Reading an antibody interface on a winged helix-turn-helix protein

A phenylalanine on a loop just past a strand is the most distinctive residue of this site. It belongs to a winged helix-turn-helix domain-containing protein from Halobacteria, our target for an antibody Fv. Every structure and effect on binding here is a prediction model's presumably reasonable guess, not a measurement.

Target: MCTGAHRSPTADQPPSIDGSPPSVKLVYKTLEYEGPLTQKQLVEQTNLARPTVSNALSELERDGLVSERFYVQDARQRLYVLETDG

Starting design: VH: EVQLVESGGGLVKPGGSLRLSCAASGFTFSDNIMHWVRQTPEKRLEWVATINSAGDKTYFPDSVKGRFTISRDNAKNSLYLQMNSLRAEDTAVYYCARFITIDDGGRLINKNVWGQGTTVTVSS VL: DIVMTQTPLSLSVTPGQPASISCKSSQRLLNSKGNYNLNWYLQKPGQSPQLLIYYASNRASGVPDRFSGSGSGTDFTLKISRVEAEDVGVYYCMQDLMVPMTFGGGTKVEIK

In silico complex, binder last:
């Protein structure tokens, strides 16, 4: 369990989103370059429809690639961040 | 003059409990989000807890979640930290604090204030 | 959690000389209003921390203009243009963008 949880020393490879829809890949890449972001900001930056962003975030969260954090300035909003290995 | 004064620190054995208090004066306590921050013997600063003005929303880091409870009594201008299941790594000076707040228009609407701190030592 | 890394761990400065402290965050600190949620505190010997800089570059009330903050994204700097004896203590950066709020490890500034 403990040894199997570590990524290899060469695990700088991106998480596997190769089989994911284009919208999921776009949300992932947007968070990689511009994150942390709110859902509203993701809609604005990707030009995807809000339900499409929501579905992409749900898929990425389910896969452990993205997590939701509280935005200190407004607890009603959530920030989405890529999970880094570590 | 804005003041925060902590009390209730002391020496306690691992597994024990302590309740810290913070008396606030010089500002409208009930309008302000309040925090506890601790400083370890190594001088690291660690955020410990936050409570909103109404007292119905609280936030904790994983290191204390489930062991610490933050509460307030707005009628008494008082903030509390209940610390249970204390561990050696909880040894620190505990500060109550008001952080700055900035409104939607970007205007600073309060000042940062920290108390003098109260010392908690968790040791066999 | 956002990790805040300060360098150097300590500075020994001749009075009147400049000092510079770096703080790097593991994630961007930009909020939805276009400001960076990066704060600087000074803890003088025997005192509680006091706020120097908020939103990366704004001086808190009463802070002398020899203190300046700058930076963007993940890289932030506090500069003291001419260090005075009253500036000794430990300087901390802190992010208040998201929970858990986190502090840098501190930079001790001494007069040599």

HC and LC mark the antibody's heavy and light chains, and residues with neither label belong to the target. Numbering is sequential along each chain. Each trial mutates the parent sequence, the best design so far, and is compared with it.

Trial 1. The starting design has no reliable pose from which to read contacts. What happens with HC K57E in CDR-H2 + LC N31V in CDR-L1?

Result: The pair is predicted to improve binding greatly, and this becomes the parent sequence. HC E57 forms a salt bridge with R78, and the LC V31 backbone hydrogen-bonds to Q41. Either mutation, or both, may have settled the pose.

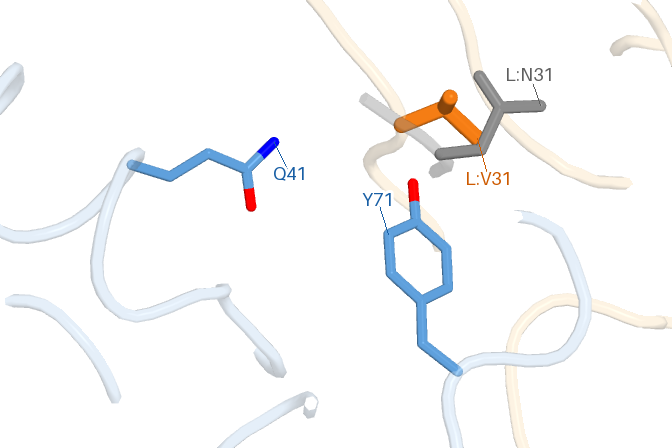
LC N31V beside Q41 and Y71, with the old side chain gray, the new one orange and target residues blue. Dashes in these pictures mark polar contacts in a single prediction; the text follows the consensus of the predictions, so the two can differ.

Trial 2. In CDR-H3, the HC F99 backbone hydrogen-bonds to Q73, while LC L30 only grazes E34, P36, L37 and Q45. How does HC F99A + LC L30K fare?

Result: It is far less likely to bind, by the model, and no dependable pose remains. Perhaps these hydrophobic side chains support the antibody's own loops.

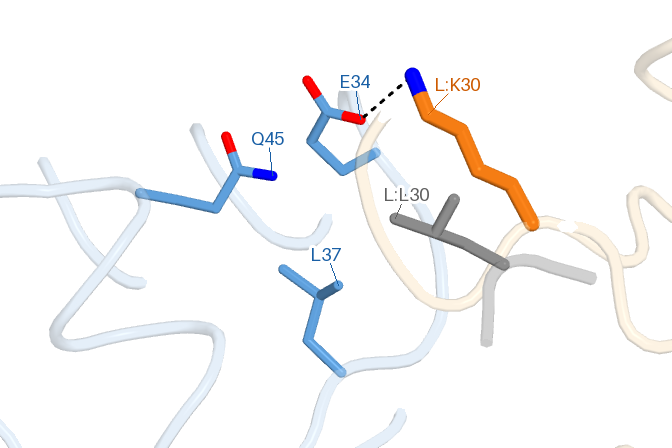
LC L30K with E34, L37 and Q45.

Trial 3. HC I100 rests against Q73, and LC R28 makes a salt bridge with E34. What if they change along with the previous two positions, in HC F99M + HC I100V + LC R28Y + LC L30V?

Result: The variant underperforms badly in silico. LC Y28 meets E34 without pairing charges, and the other new residues make only glancing contact. Backbone hydrogen bonds from CDR-L3 to F70 and Q73 also vanish, suggesting a wider loosening.

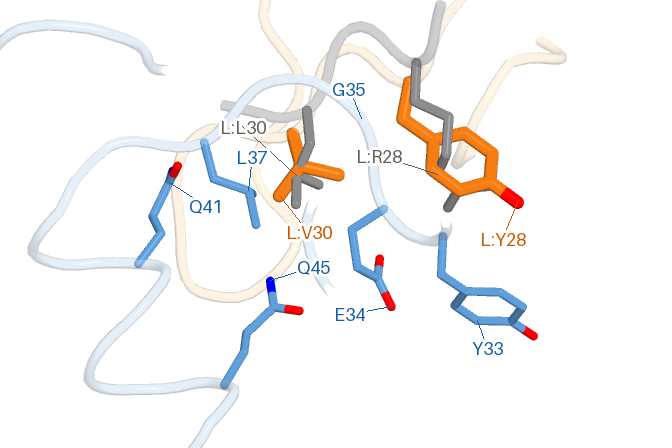
LC R28Y + LC L30V with Y33, E34, G35, L37, Q41 and Q45.

Trial 4. HC Y59 lies against F70 and LC M101 against V72, while LC S32 brushes Q41 and LC N37 brushes Q73. What do you expect from HC Y59L + LC S32D + LC N37A + LC M101L?

Result: It is superior by the score, and all four mutations enter the parent sequence. HC L59 still meets F70, while the new LC residues touch little or nothing. Elsewhere, HC H35 reaches V72, HC E57 reaches F70 and LC Y55 hydrogen-bonds to Q73, though HC F99 loses its backbone bond. The benefit may come from neighbours fitting more closely.

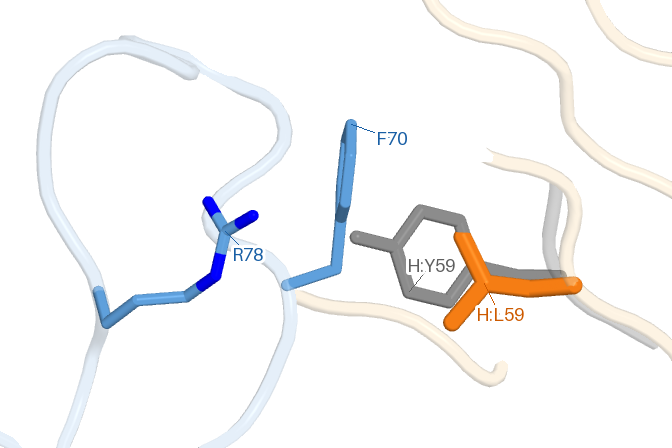
HC Y59L with F70 and R78.

Trial 5. HC T50 and HC N52, both in CDR-H2, sit against F70. What follows from HC T50E + HC N52R?

Result: The mutations are predicted to impair binding severely. HC E50 has no lasting contact, HC R52 merely skims A75, and HC I33 leaves F70 and A75. Long charged side chains probably make a poor seat for the aromatic ring.

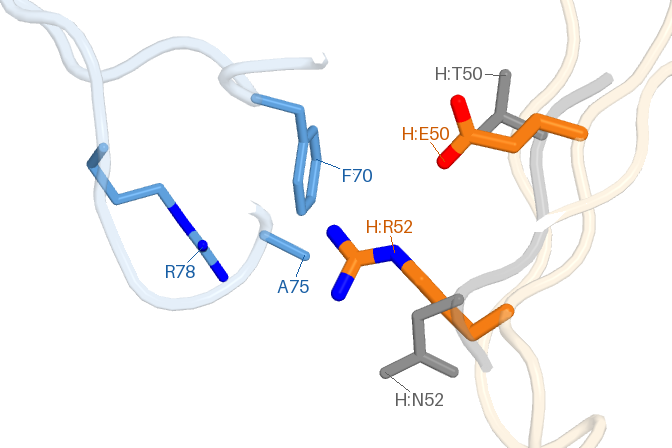
HC T50E + HC N52R with F70, A75 and R78.

Trial 6. In CDR-L3, LC L97 nestles among P36, Y71 and L79 and pairs backbones with V72. HC E57 and LC V31 still hold R78 and Q41, while HC F99 now just grazes V72 and Q73. What about HC E57F + HC F99N + LC V31L + LC L97Y?

Result: This is far inferior by the score, and the model cannot place it reliably. Tyrosine may crowd the leucine's niche, but there are no contacts to confirm that.

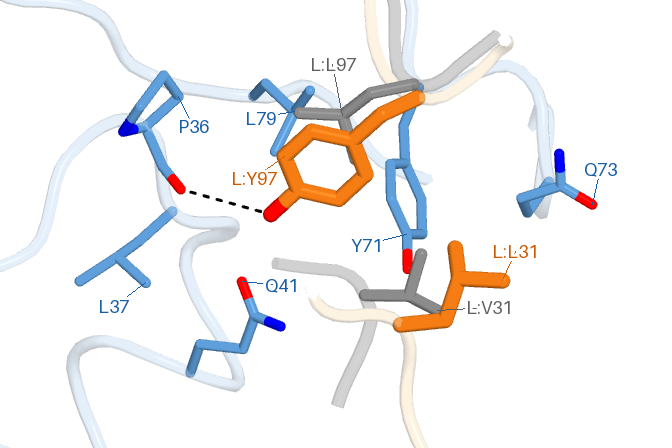
LC V31L + LC L97Y with P36, L37, Q41, Y71, Q73 and L79.

Trial 7. HC H35 contacts V72, HC E57 meets F70 and R78, and LC V31 and LC D32 lie by Q41. Where does HC H35F + HC E57I + LC V31W + LC D32S land?

Result: By the model, it is much less likely to bind. HC F35 keeps V72, and LC W31 adds contacts with Y71 and Q73. However, the R78 salt bridge goes, as does packing by HC T50, HC I100 and LC L97. The larger rings may push other residues out of place.

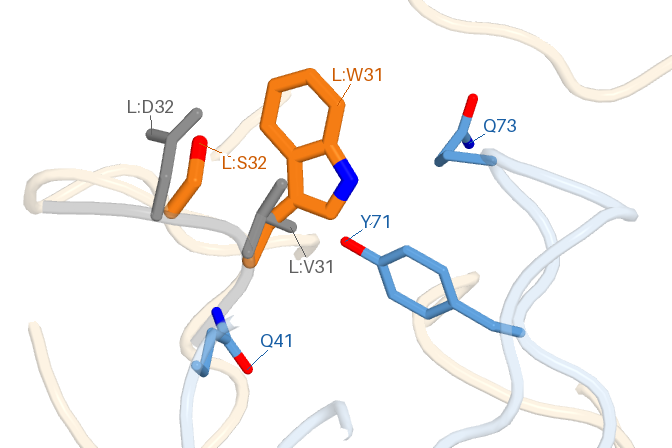
LC V31W + LC D32S with Q41, Y71 and Q73.

Trial 8. With HC F99 hardly engaging V72 and Q73, and LC R28 paired with E34, what does HC F99R + LC R28V do?

Result: It underperforms in silico. HC R99 hydrogen-bonds to the V72 backbone, and LC V28 touches E34 and G35. These gains probably fail to repay the lost E34 salt bridge and CDR-H3's lost contacts with Q73.

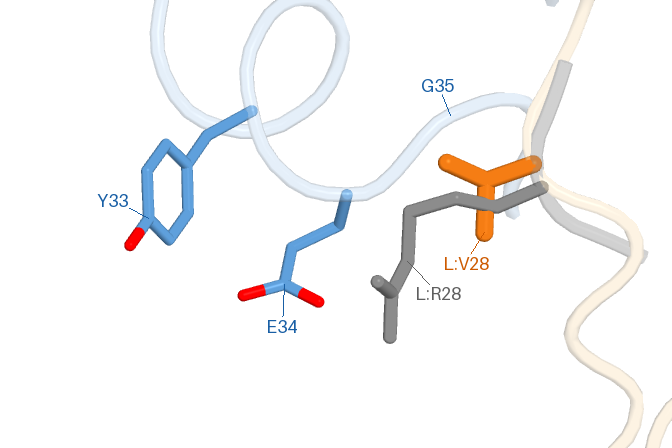
LC R28V with Y33, E34 and G35.

Trial 9. HC L59 and LC V99 both contact F70, the latter also backbone to backbone. LC V31 bonds to Q41, and LC L97 fills its niche by Y71. How about HC L59I + LC V31L + LC L97F + LC V99E?

Result: The set is predicted to impair binding sharply. Most local contacts survive, but LC L31 trades Q41 for Y71 and Q73, and HC H35, HC T50 and LC Y55 lose packing. The cost seems to be spread across the interface.

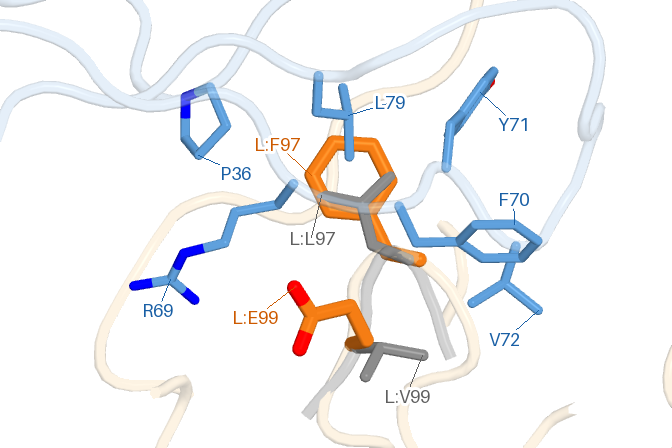
LC L97F + LC V99E with P36, R69, F70, Y71, V72 and L79.

Trial 10. HC I100 leans on Q73, and the LC V31 backbone bonds to Q41. What comes of HC I100P + LC V31H?

Result: By the score, it is far inferior. LC H31 adds hydrogen bonds to Y71, but HC P100 scarcely reaches Q73, and HC T101 loses its backbone bond there. Proline may bend CDR-H3 unfavourably.

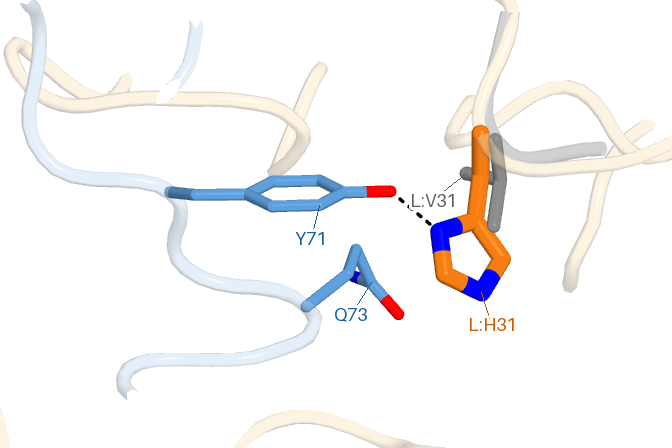
LC V31H with Y71 and Q73.

Trial 11. HC I33 in CDR-H1 spans F70 and A75, and LC D96 hydrogen-bonds to Q73 through both backbone and side chain. What is your guess for HC I33V + LC D96R?

Result: It underperforms by a wide margin in silico. HC V33 keeps F70 but misses A75, and LC R96 bonds to Q73 through its side chain only. Shorter reach, reversed charge or both could be responsible.

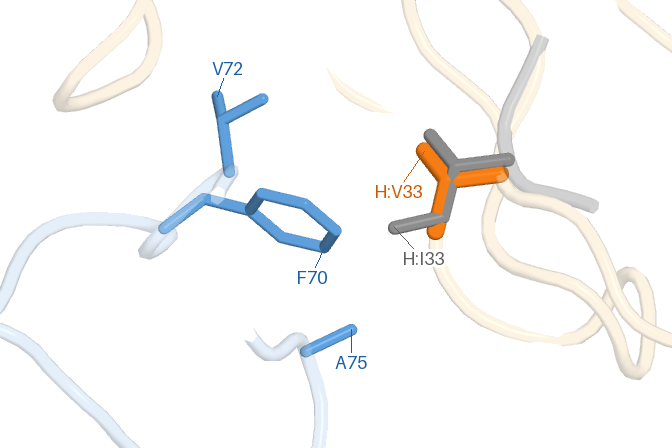
HC I33V with F70, V72 and A75.

Trial 12. HC T101, LC Y55 in CDR-L2 and LC D96 all hydrogen-bond to Q73, while LC R28 pairs with E34. How does HC T101N + LC R28H + LC Y55L + LC D96W compare?

Result: It is less likely to bind, by the model, and the pose moves. HC N101 keeps the backbone bond, LC H28 and LC L55 disengage, and LC W96 lies against V72 and Q73. Packing apparently does not make up for the lost polar contacts.

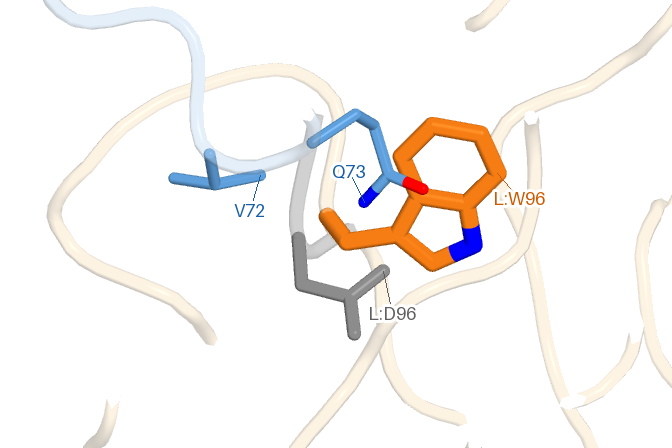
LC D96W with V72 and Q73.

Trial 13. In CDR-L3, LC M98 lies across P36, R69 and L79, and LC L101 lightly touches V72. What happens with LC M98Y + LC L101F?

Result: The change is predicted to impair binding heavily. In an altered pose, LC F101 presses on V72, but LC Y98 retains only a faint contact with P36. A rigid ring may be unable to follow the surface as methionine does.

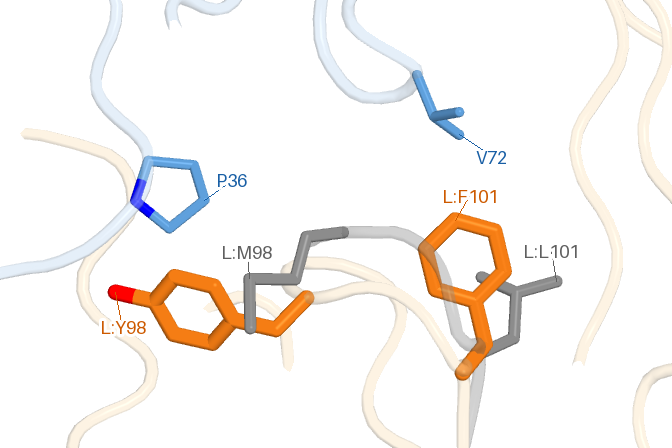
LC M98Y + LC L101F with P36 and V72, the old binder laid onto the new pose.

Trial 14. HC H35 sits against V72, and the HC T101 backbone bonds to Q73. What does HC H35S + HC T101A bring?

Result: The design is much inferior by the score. HC S35 loses the target, and HC A101 touches Q73 without the hydrogen bond. The antibody shifts, gaining contacts at HC I102 but losing CDR-L1 packing on E34 and P36. The original side chains may help set its orientation.

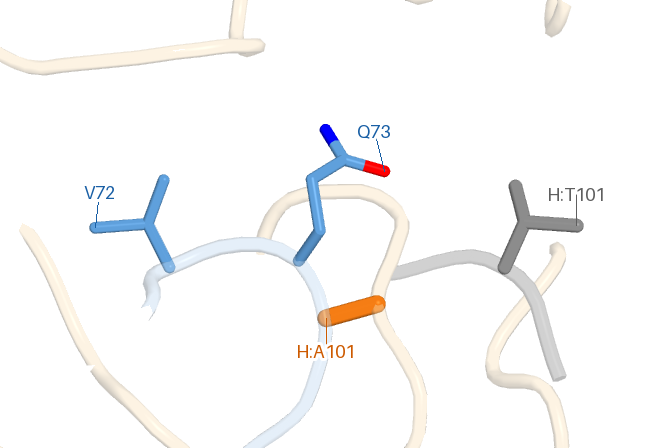
HC T101A with V72 and Q73, the old binder superposed on the new pose.

Trial 15. HC E57 touches F70 and pairs with R78, whereas HC T58 has no stable target contact. What would you predict for HC E57K + HC T58K?

Result: It performs about equally in silico, so the parent sequence stays. HC K57 keeps F70 without the salt bridge, HC K58 stays out of contact, and HC T50 leaves F70 as LC M98 gains V81. The R78 bridge thus seems dispensable here, hinting that LC N31V mattered more in trial 1.

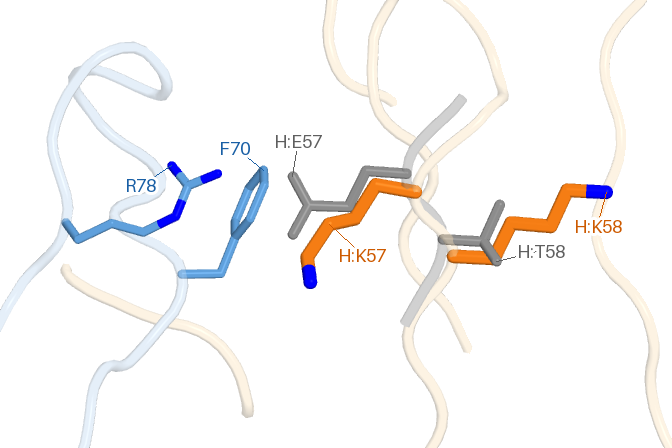
HC E57K + HC T58K with F70 and R78.

The best design comes from trial 4 and carries HC K57E + HC Y59L + LC N31V + LC S32D + LC N37A + LC M101L. By the model, it is far more likely to bind than the start, and its interface is confidently placed.

Final design: VH: EVQLVESGGGLVKPGGSLRLSCAASGFTFSDNIMHWVRQTPEKRLEWVATINSAGDETLFPDSVKGRFTISRDNAKNSLYLQMNSLRAEDTAVYYCARFITIDDGGRLINKNVWGQGTTVTVSS VL: DIVMTQTPLSLSVTPGQPASISCKSSQRLLVDKGNYALNWYLQKPGQSPQLLIYYASNRASGVPDRFSGSGSGTDFTLKISRVEAEDVGVYYCMQDLMVPLTFGGGTKVEIK

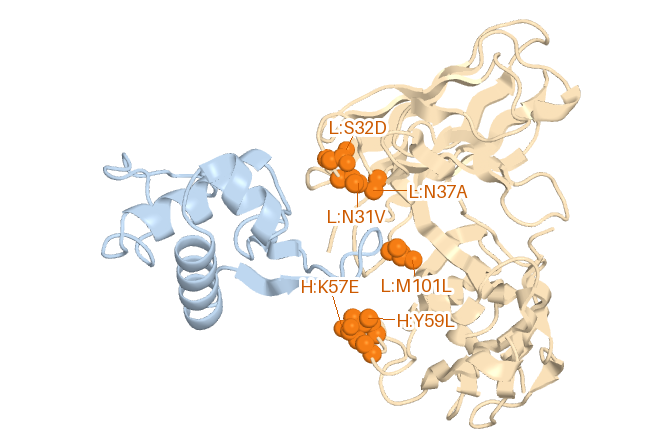
The final complex, with the target pale blue, the binder pale orange and side chains that differ from the start as orange spheres.

So what does this target want? Mutations always come in groups here, so advice on single positions is inference. The predictions favor a seat for F70 made of aliphatic HC I33, HC L59 and LC V99 with small, neutral HC T50 and HC N52. They favor backbone pairing from LC L97 and LC V99 to V72 and F70, leucine and methionine at LC 97 and 98 over P36 and L79, and HC H35 against V72. Q73 is best served by packing from HC I100 and hydrogen bonds from the HC T101 backbone, LC Y55 and LC D96. At the edge, they favor arginine at LC 28 facing E34 and compact valine at LC 31 by Q41, while HC 57 appears to accept either charge.

They disfavor long charged residues at HC 50 and 52, proline at HC 100, replacing HC F99, and aromatic rings at LC 31 or in CDR-L3. Be wary of any new contact that comes at the expense of those around F70, V72 and Q73.